# Shaping a minibinder against a STAS domain

The target is a STAS domain-containing protein from Streptomycetaceae.

Target sequence: MKAETVRAGDALVCSFTGDMVLDSEPVAARALDAALVRRPALLAVDLAGVELFTCTGLNLLLAARRRALDIGIPLVLVAPSGRTLRVLELTGTAALFPVHPTVEDALRHRPLPAPRPDGG

Starting binder sequence: SQAEKDAMERGLRRHVRSLARNVAESLPGISKDRLREIMEVAIPLMAEDNPDFDDELFRAARQEVEEFIAEQ

Computed backbone of the complex, before any changes:
């Protein structure tokens, strides 16, 4: 498992390559946590390079989502494989994650910040 | 070996409990029955990555789910 985080404007894109399995869990967890600590306006989790996705991967995404919500950071998935989508659907968690086909699409359709009284 | 099998079971129980907790926290108000249903789907998915996943590991995983639910 390789993890690479790059800045795209005020967003961070965490890209993973390899298998998202128990042995690779610490690498992926550290990458997601490090990205959230930087408090980007958006965290895009790029799954295009993820071959094997299991409930380890689901657990990582749920934990990252929870952390992101706690600190007000939108988290989206990019390019999940059919297998990844299947795991999300079978476990009833697919609705928790916005999905985009590309990083560019995610950046173009990013969620609006939480509403503020003075407009935005 | 038996040592490898014991380590695999300990790791599986931790993984199962962690997933059950994260699912429950991500779906507030989820019923115990619904959590069981989700975990019954998740456990076979865990087995897809592990050719050594046998009936003893399935029982251990299901037991861990019930222990987690009983603690809630």
């Amino acid at each position: 498992m390789k993890a690479e985080t790059v800045r795209a404007g005020d967003a961070l894109v965490c890209s993973f390559t390899g298998d998202m399995v128990l042995d690779s869990e610490p690498v992926a967890a550290r990458a997601l946590d490090a990205a959230l600590v930087r408090r980007p306006a958006l965290l895009a989790v790029d799954l295009a390079g993820v071959e094997l996705f299991t409930c380890t991967g689901l657990n990582l995404l749920l934990a990252a989502r929870r952390r992101a919500l706690d600190i007000g950071i939108p988290l989206v998935l990019v390019a999940p494989s059919g297998r990844t989508l299947r795991v999300l659907e079978l476990t009833g968690t697919a609705a928790l994650f916005p999905v985009h086909p590309t990083v560019e699409d995610a950046l173009r359709h990013r969620p609006l910040p939480a509403p503020r009284p003075d407009g935005g | 070996s038996q040592a490898e099998k014991d380590a695999m079971e300990r790791g599986l129980r931790r993984h199962v409990r962690s997933l059950a907790r994260n699912v429950a926290e991500s779906l507030p108000g989820i019923s115990k029955d619904r959590l069981r249903e989700i975990m019954e789907v998740a456990i076979p998915l865990m087995a897809e990555d592990n050719p050594d996943f046998d009936d003893e590991l399935f029982r251990a995983a299901r037991q861990e789910v019930e222990e987690f639910i009983a603690e809630q």

All structures and outcomes described here are computed predictions, not measurements.

## The second helix, by target Thr91 and Arg83

The first candidate is I38S+E48R. In the binder's second helix, Ile38 rests against target Thr91, and Glu48 forms a salt bridge with target Arg83. If the binder is changed this way, it is predicted to bind far less strongly. Ser38 hydrogen-bonds to the Thr91 backbone, while Arg48 puts a positive charge beside the positive Arg83. Repulsion and the loss of nonpolar packing are both plausible causes, but their shares cannot be separated. The starting design stays.

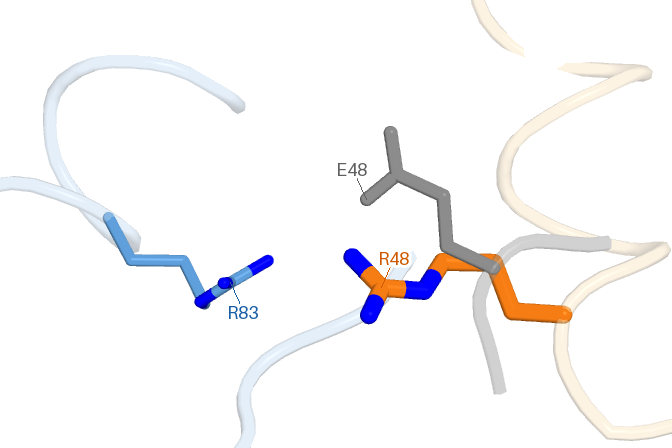
E48R beside target Arg83, with the old side chain in gray, the new one in orange and the target in blue. Throughout, dashed lines are the polar contacts of just the one model drawn; the text goes by what most predictions agree on, which may be fewer bonds.

E48D shortens the binder's partner for target Arg83 by one carbon and keeps its charge. The bottom line is poorer predicted binding, so Glu48 stays. Asp48 still forms the salt bridge, which leaves the loss unexplained by the contacts.

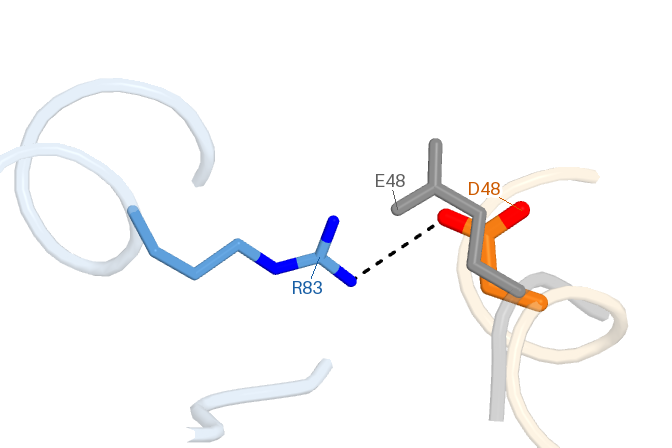
E48D beside target Arg83.

## Around target Cys55 and Thr91

H15F changes a histidine in the binder's first helix that lies against target Thr56. When it is applied, modelled binding strengthens, and this becomes the best design so far. Phe15 spreads across target Cys55, Thr56 and Asn59, although binder Leu45 loses touch with target Val87. The larger, nonpolar ring probably covers this patch better than histidine does.

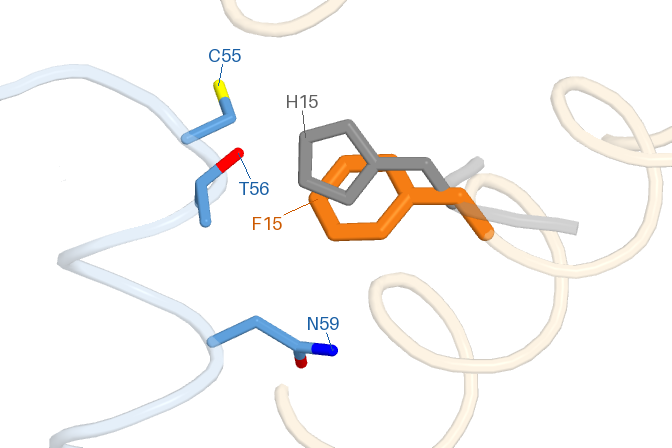
H15F with target Cys55, Thr56 and Asn59.

One helical turn along, binder Leu19 sits against target Cys55, Leu58 and Asn59. L19I in this part of the binder strongly disfavors predicted binding and is dropped. Ile19 keeps Cys55 and Asn59 but no longer reaches Leu58. Isoleucine has the same atoms as leucine but branches closer to the backbone, so shape seems to matter here as well as hydrophobicity.

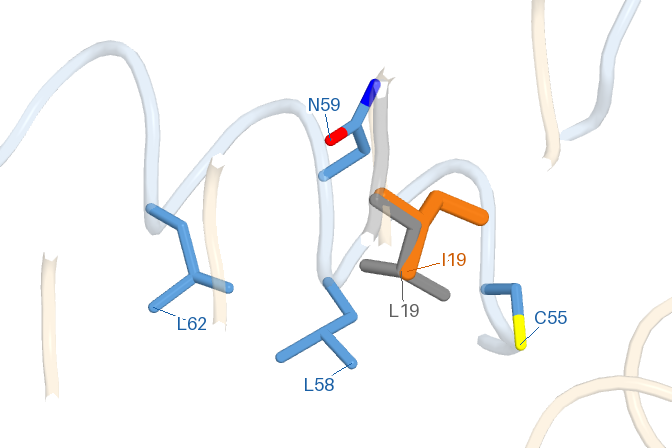
L19I with target Cys55, Leu58, Asn59 and Leu62.

I38Y puts an aromatic ring where binder Ile38 meets target Thr91. In the prediction, this candidate looks like a step backward, and Ile38 stays. Tyr38 touches target Gly92 as well as Thr91, so a wider footprint is no guarantee of a gain. The site may suit a compact nonpolar side chain better.

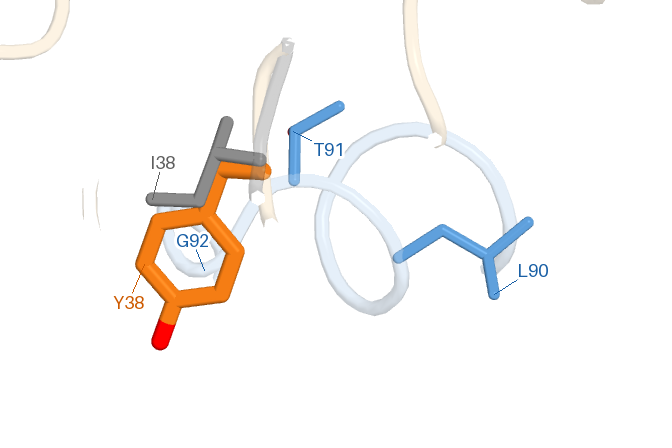
I38Y with target Leu90, Thr91 and Gly92.

## Along the first helix

F15P replaces the binder ring that covers target Cys55, Thr56 and Asn59. With this change, the binder is expected to bind far less strongly, so Phe15 stays. Pro15 only grazes Asn59, though binder Leu19 gains a backbone hydrogen bond with that residue. Besides giving up packing, proline lacks the backbone NH that a helix relies on and may distort this one.

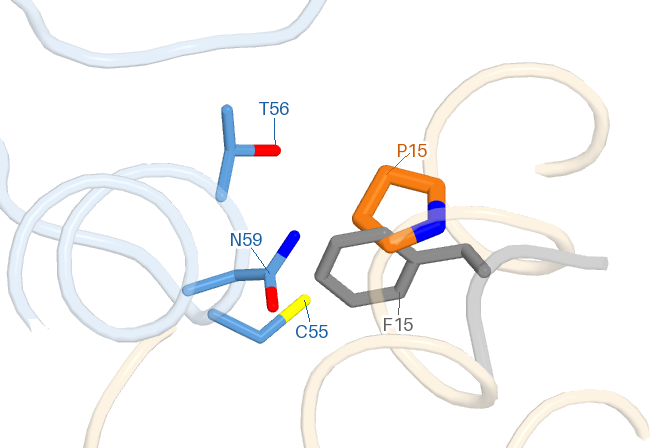
F15P with target Cys55, Thr56 and Asn59.

K5Y lies near the start of the first helix, where binder Lys5 has no lasting contact with the target. The bottom line is essentially unaffected predicted binding, and the change is not kept. Tyr5 finds no steady partner either, presumably because it is too far from the interface.

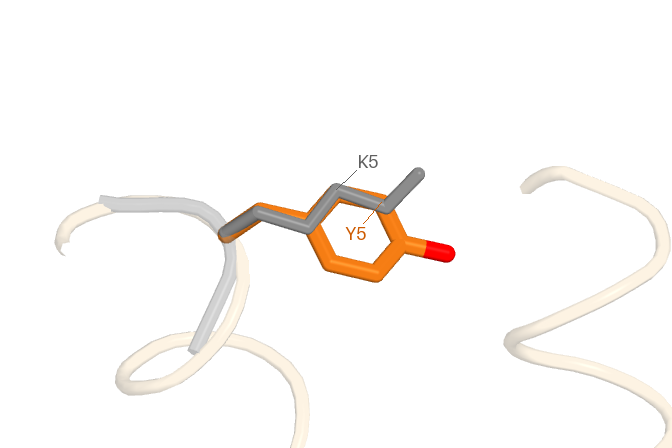
K5Y, with no target residue close enough to be drawn.

F15M offers a flexible, nonpolar chain in place of the binder ring lying on target Cys55, Thr56 and Asn59. When it is applied, computed binding weakens sharply, and Phe15 again stays. Met15 merely brushes those same residues. Being nonpolar is evidently not enough, and methionine may fail to settle against this surface.

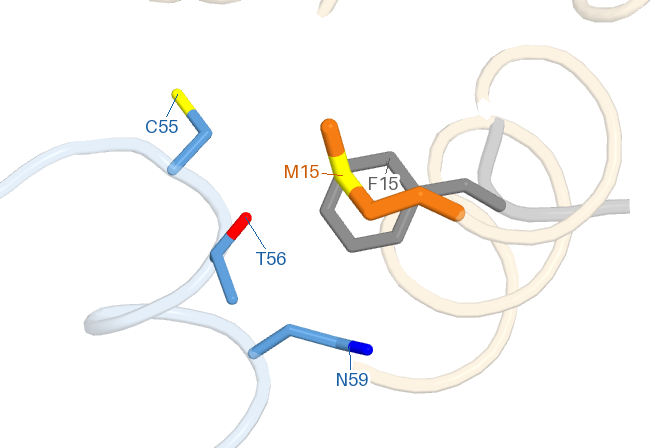
F15M with target Cys55, Thr56 and Asn59.

## The connecting loop and the helices on either side

L27F falls in the loop after the binder's first helix, where Leu27 contacts target Leu96. This change favors binding in the model and joins H15F in the best design so far. Phe27 keeps Leu96 and also reaches target Thr93. The broader ring likely covers nonpolar surface that leucine leaves open.

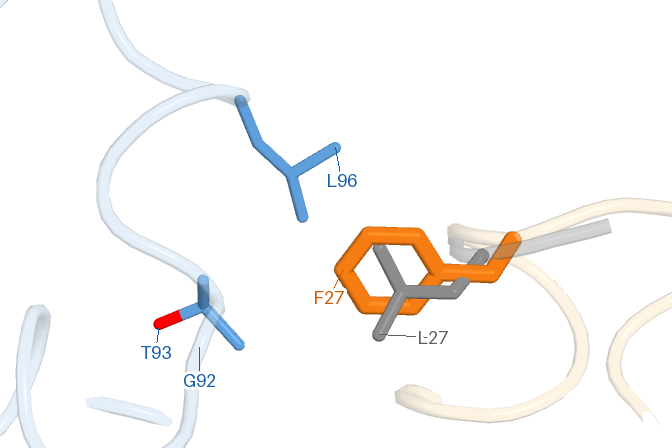
L27F with target Gly92, Thr93 and Leu96.

Next door, S26W greatly enlarges binder Ser26, which makes only glancing contact with target Leu62, Arg65 and Leu96. Frankly, this candidate looks like a large step backward in predicted binding, and it is dropped. Trp26 cannot be placed reliably, so its contacts offer no explanation. One possibility is that it is too bulky for the space.

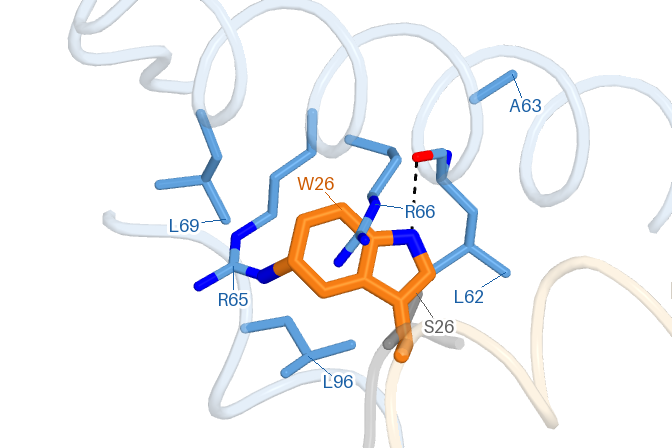
S26W among target residues including Leu62, Arg65, Arg66 and Leu96.

F27H+D49L alters both the loop and the second helix. Binder Phe27 rests on target Thr93 and Leu96, while binder Asp49 at this stage touches target Leu52 and forms a salt bridge with Arg83. If both changes are made, the binder is predicted to bind less strongly, so neither is kept. His27 trades the packing for a hydrogen bond to the backbone of target Gly92. Leu49 lies against target Leu52 and Thr54 with no salt bridge, and binder Leu45 loses target Leu90. Either change could be responsible.

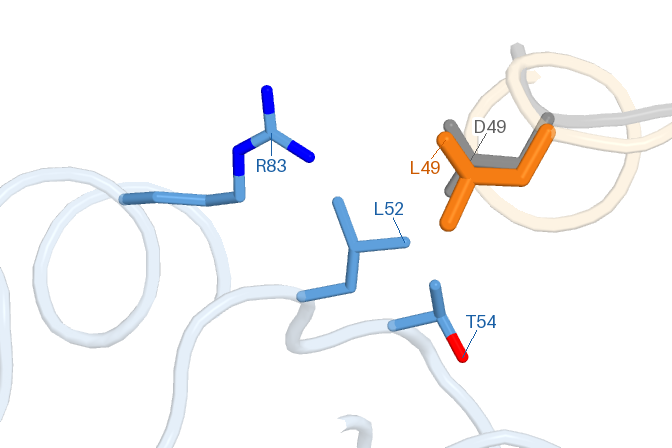
D49L with target Leu52, Thr54 and Arg83.

F15H restores the original residue where binder Phe15 spans target Cys55, Thr56 and Asn59. The bottom line is poorer modelled binding, and Phe15 stays. His15 contacts Cys55 and Thr56 and hydrogen-bonds to the latter, but misses Asn59. Binder Asp49 also loses target Leu52. The result agrees with the earlier H15F and suggests that histidine fits less well even with a hydrogen bond.

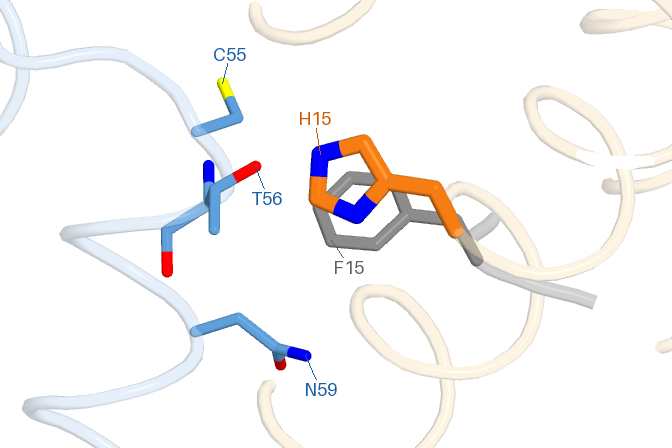
F15H with target Cys55, Thr56 and Asn59.

S26N+P44N changes binder Ser26, which lightly touches target Leu62, Arg65 and Leu96, and binder Pro44, a second-helix residue with no steady target contact. When the pair is applied, predicted binding strengthens, and both changes enter the best design so far.

Asn26 nestles against Leu62 and Leu96 and hydrogen-bonds to Arg65 and the Leu62 backbone, while Asn44 remains off the interface. Binder Glu25 swaps its salt bridge with target Arg66 for a backbone hydrogen bond, and binder Val41 gains target Thr91. Binder Leu19 and Leu45 lose target Cys55 and Leu90, respectively. The modest extra reach of Asn26 is an appealing explanation, but removing a helical proline could also help, and neither change is tested alone.

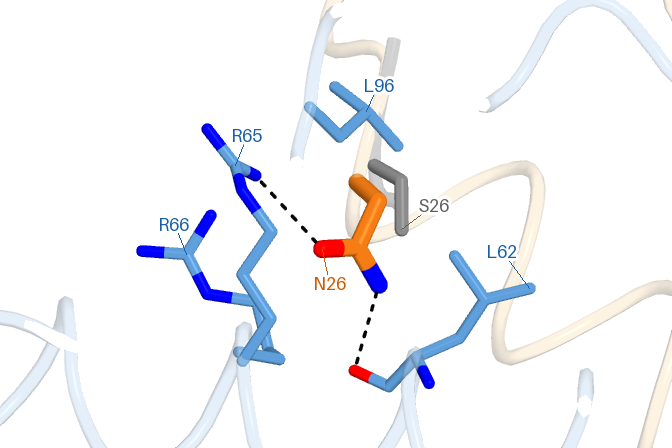
S26N with target Leu62, Arg65, Arg66 and Leu96.

## The acidic residues and the patch from target Cys55 to Asn59

E48Q removes the charge from binder Glu48, whose salt bridge is now with target Arg86. This change has a roughly neutral influence on predicted binding and is not carried forward. Gln48 makes no lasting target contact, so the bridge appears to add little in this design, as is common for ion pairs exposed to water.

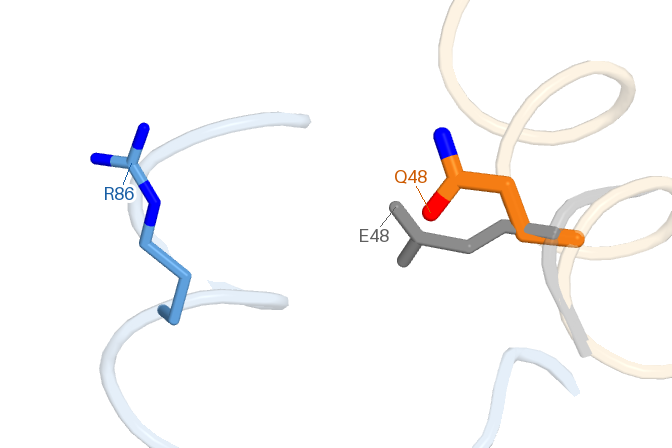
E48Q beside target Arg86.

F15H+A42Y alters binder Phe15, which covers target Cys55, Thr56 and Asn59, and binder Ala42, which just reaches Cys55 from the second helix. In the model, this candidate looks like a major step backward and is dropped. His15 retains only Cys55. Tyr42 presses against Cys55 and hydrogen-bonds to its backbone, while binder Leu45 loses its contact there. F15H alone costs less in an earlier design, so crowding by tyrosine may add to the damage.

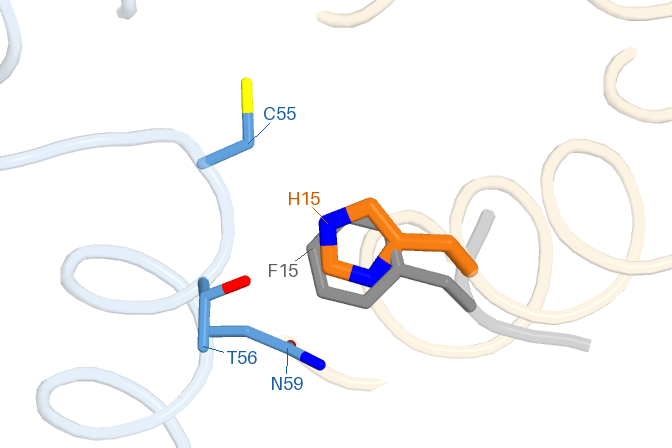
F15H, from the paired change, with target Cys55, Thr56 and Asn59.

F15Q puts a polar amide in place of the binder ring on target Cys55, Thr56 and Asn59. Changed this way, the binder is expected to bind about as strongly, and Phe15 stays. Gln15 hydrogen-bonds to Thr56, and binder Leu19 regains Cys55. These gains may offset the lost packing, so a ring does not appear essential in this design.

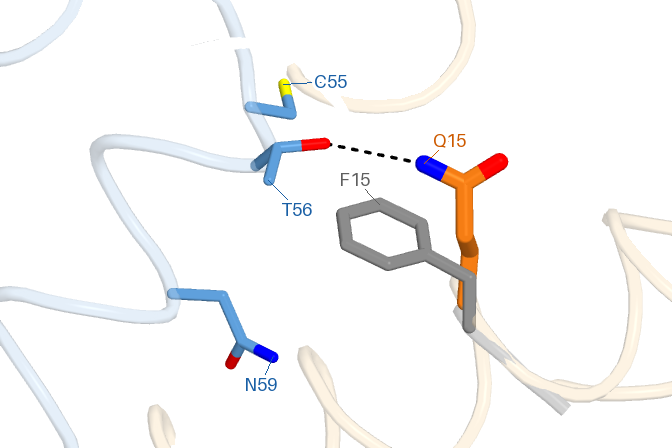
F15Q with target Cys55, Thr56 and Asn59.

F15Y+D49L adds a hydroxyl to that same ring over target Cys55, Thr56 and Asn59, and replaces binder Asp49, the salt-bridge partner of target Arg83. The bottom line is poorer predicted binding, and neither change is kept. Tyr15 lies against Cys55 and Thr56, with hydrogen bonds to both backbones and to the Thr56 side chain. Leu49 touches target Thr54 but cannot pair with Arg83. Both candidates carrying D49L fare worse, which casts suspicion on the lost bridge without isolating it.

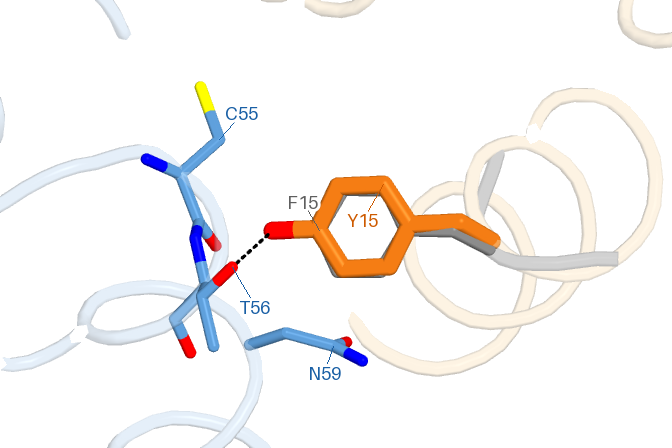
F15Y with target Cys55, Thr56 and Asn59.

F15L puts a smaller nonpolar residue where binder Phe15 meets target Cys55, Thr56 and Asn59. When it is applied, computed binding stays about the same, and the best design so far stands. Leu15 keeps only Asn59, but binder Leu19 regains Cys55 and adds a backbone hydrogen bond with Asn59. As with glutamine, the neighbor seems to take up the slack.

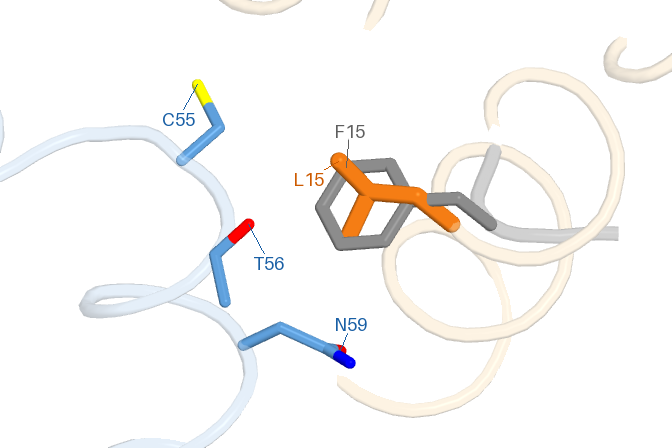
F15L with target Cys55, Thr56 and Asn59.

L19Q makes that neighbor polar, replacing the leucine that rests on target Leu58 and Asn59. This candidate looks like a step backward in predicted binding, so Leu19 stays. Gln19 keeps Asn59 and hydrogen-bonds to the backbone of target Cys55, but loses Leu58. Isoleucine loses it too, which suggests that reaching Leu58 is an important job of this position.

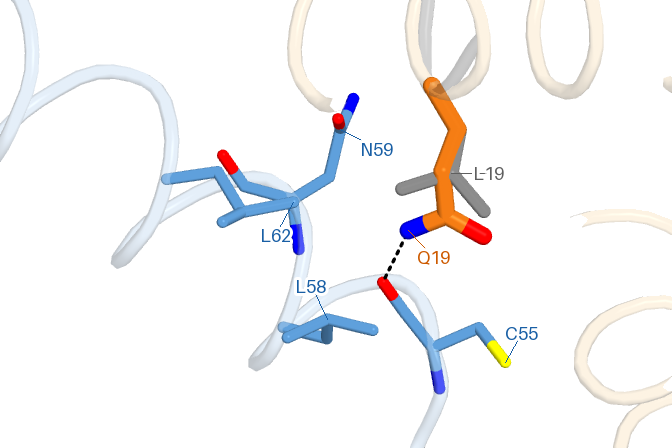
L19Q with target Cys55, Leu58, Asn59 and Leu62.

## The whole interface

The best design overall carries H15F+S26N+L27F+P44N. It is predicted to bind far better than the starting design, and its interface is modelled with confidence.

Final binder sequence: SQAEKDAMERGLRRFVRSLARNVAENFPGISKDRLREIMEVAINLMAEDNPDFDDELFRAARQEVEEFIAEQ

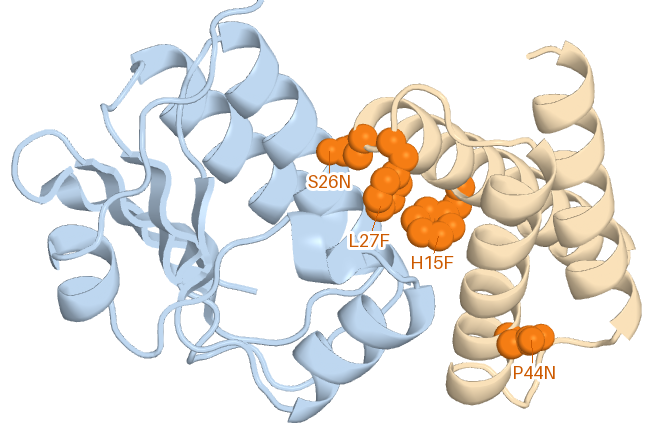
The final complex, with the target in pale blue, the binder in pale orange and the side chains that differ from the start as orange spheres.

On the binder's first helix, the predictions favor Leu19 against target Leu58 and Phe15 across target Cys55, Thr56 and Asn59. Glutamine and leucine do about as well at position 15 in the final design. Toward the loop, they favor Phe27 on target Thr93 and Leu96, and the small amide of Asn26 by target Leu62 and Arg65, tested only together with Asn44. Binder Ser18 and Asn22 hydrogen-bond to target Asn59, and binder Glu25 meets target Arg66, but their importance is untested.

On the second helix, the predictions favor keeping the compact, nonpolar Ile38 against target Thr91. Binder Val41, Leu45 and Met46, never varied, continue that nonpolar face. Asp49 is probably worth keeping opposite target Arg83, while position 48 accepts glutamate or glutamine.

The predictions argue against proline, methionine or histidine at binder position 15, isoleucine or glutamine at 19, tryptophan at 26, tyrosine at 38 and aspartate at 48. Paired changes also counsel caution with a positive charge at 48 or a bulky ring at 42. Overall, they favor side chains whose shape fits the site, and a new hydrogen bond seldom makes up for lost packing.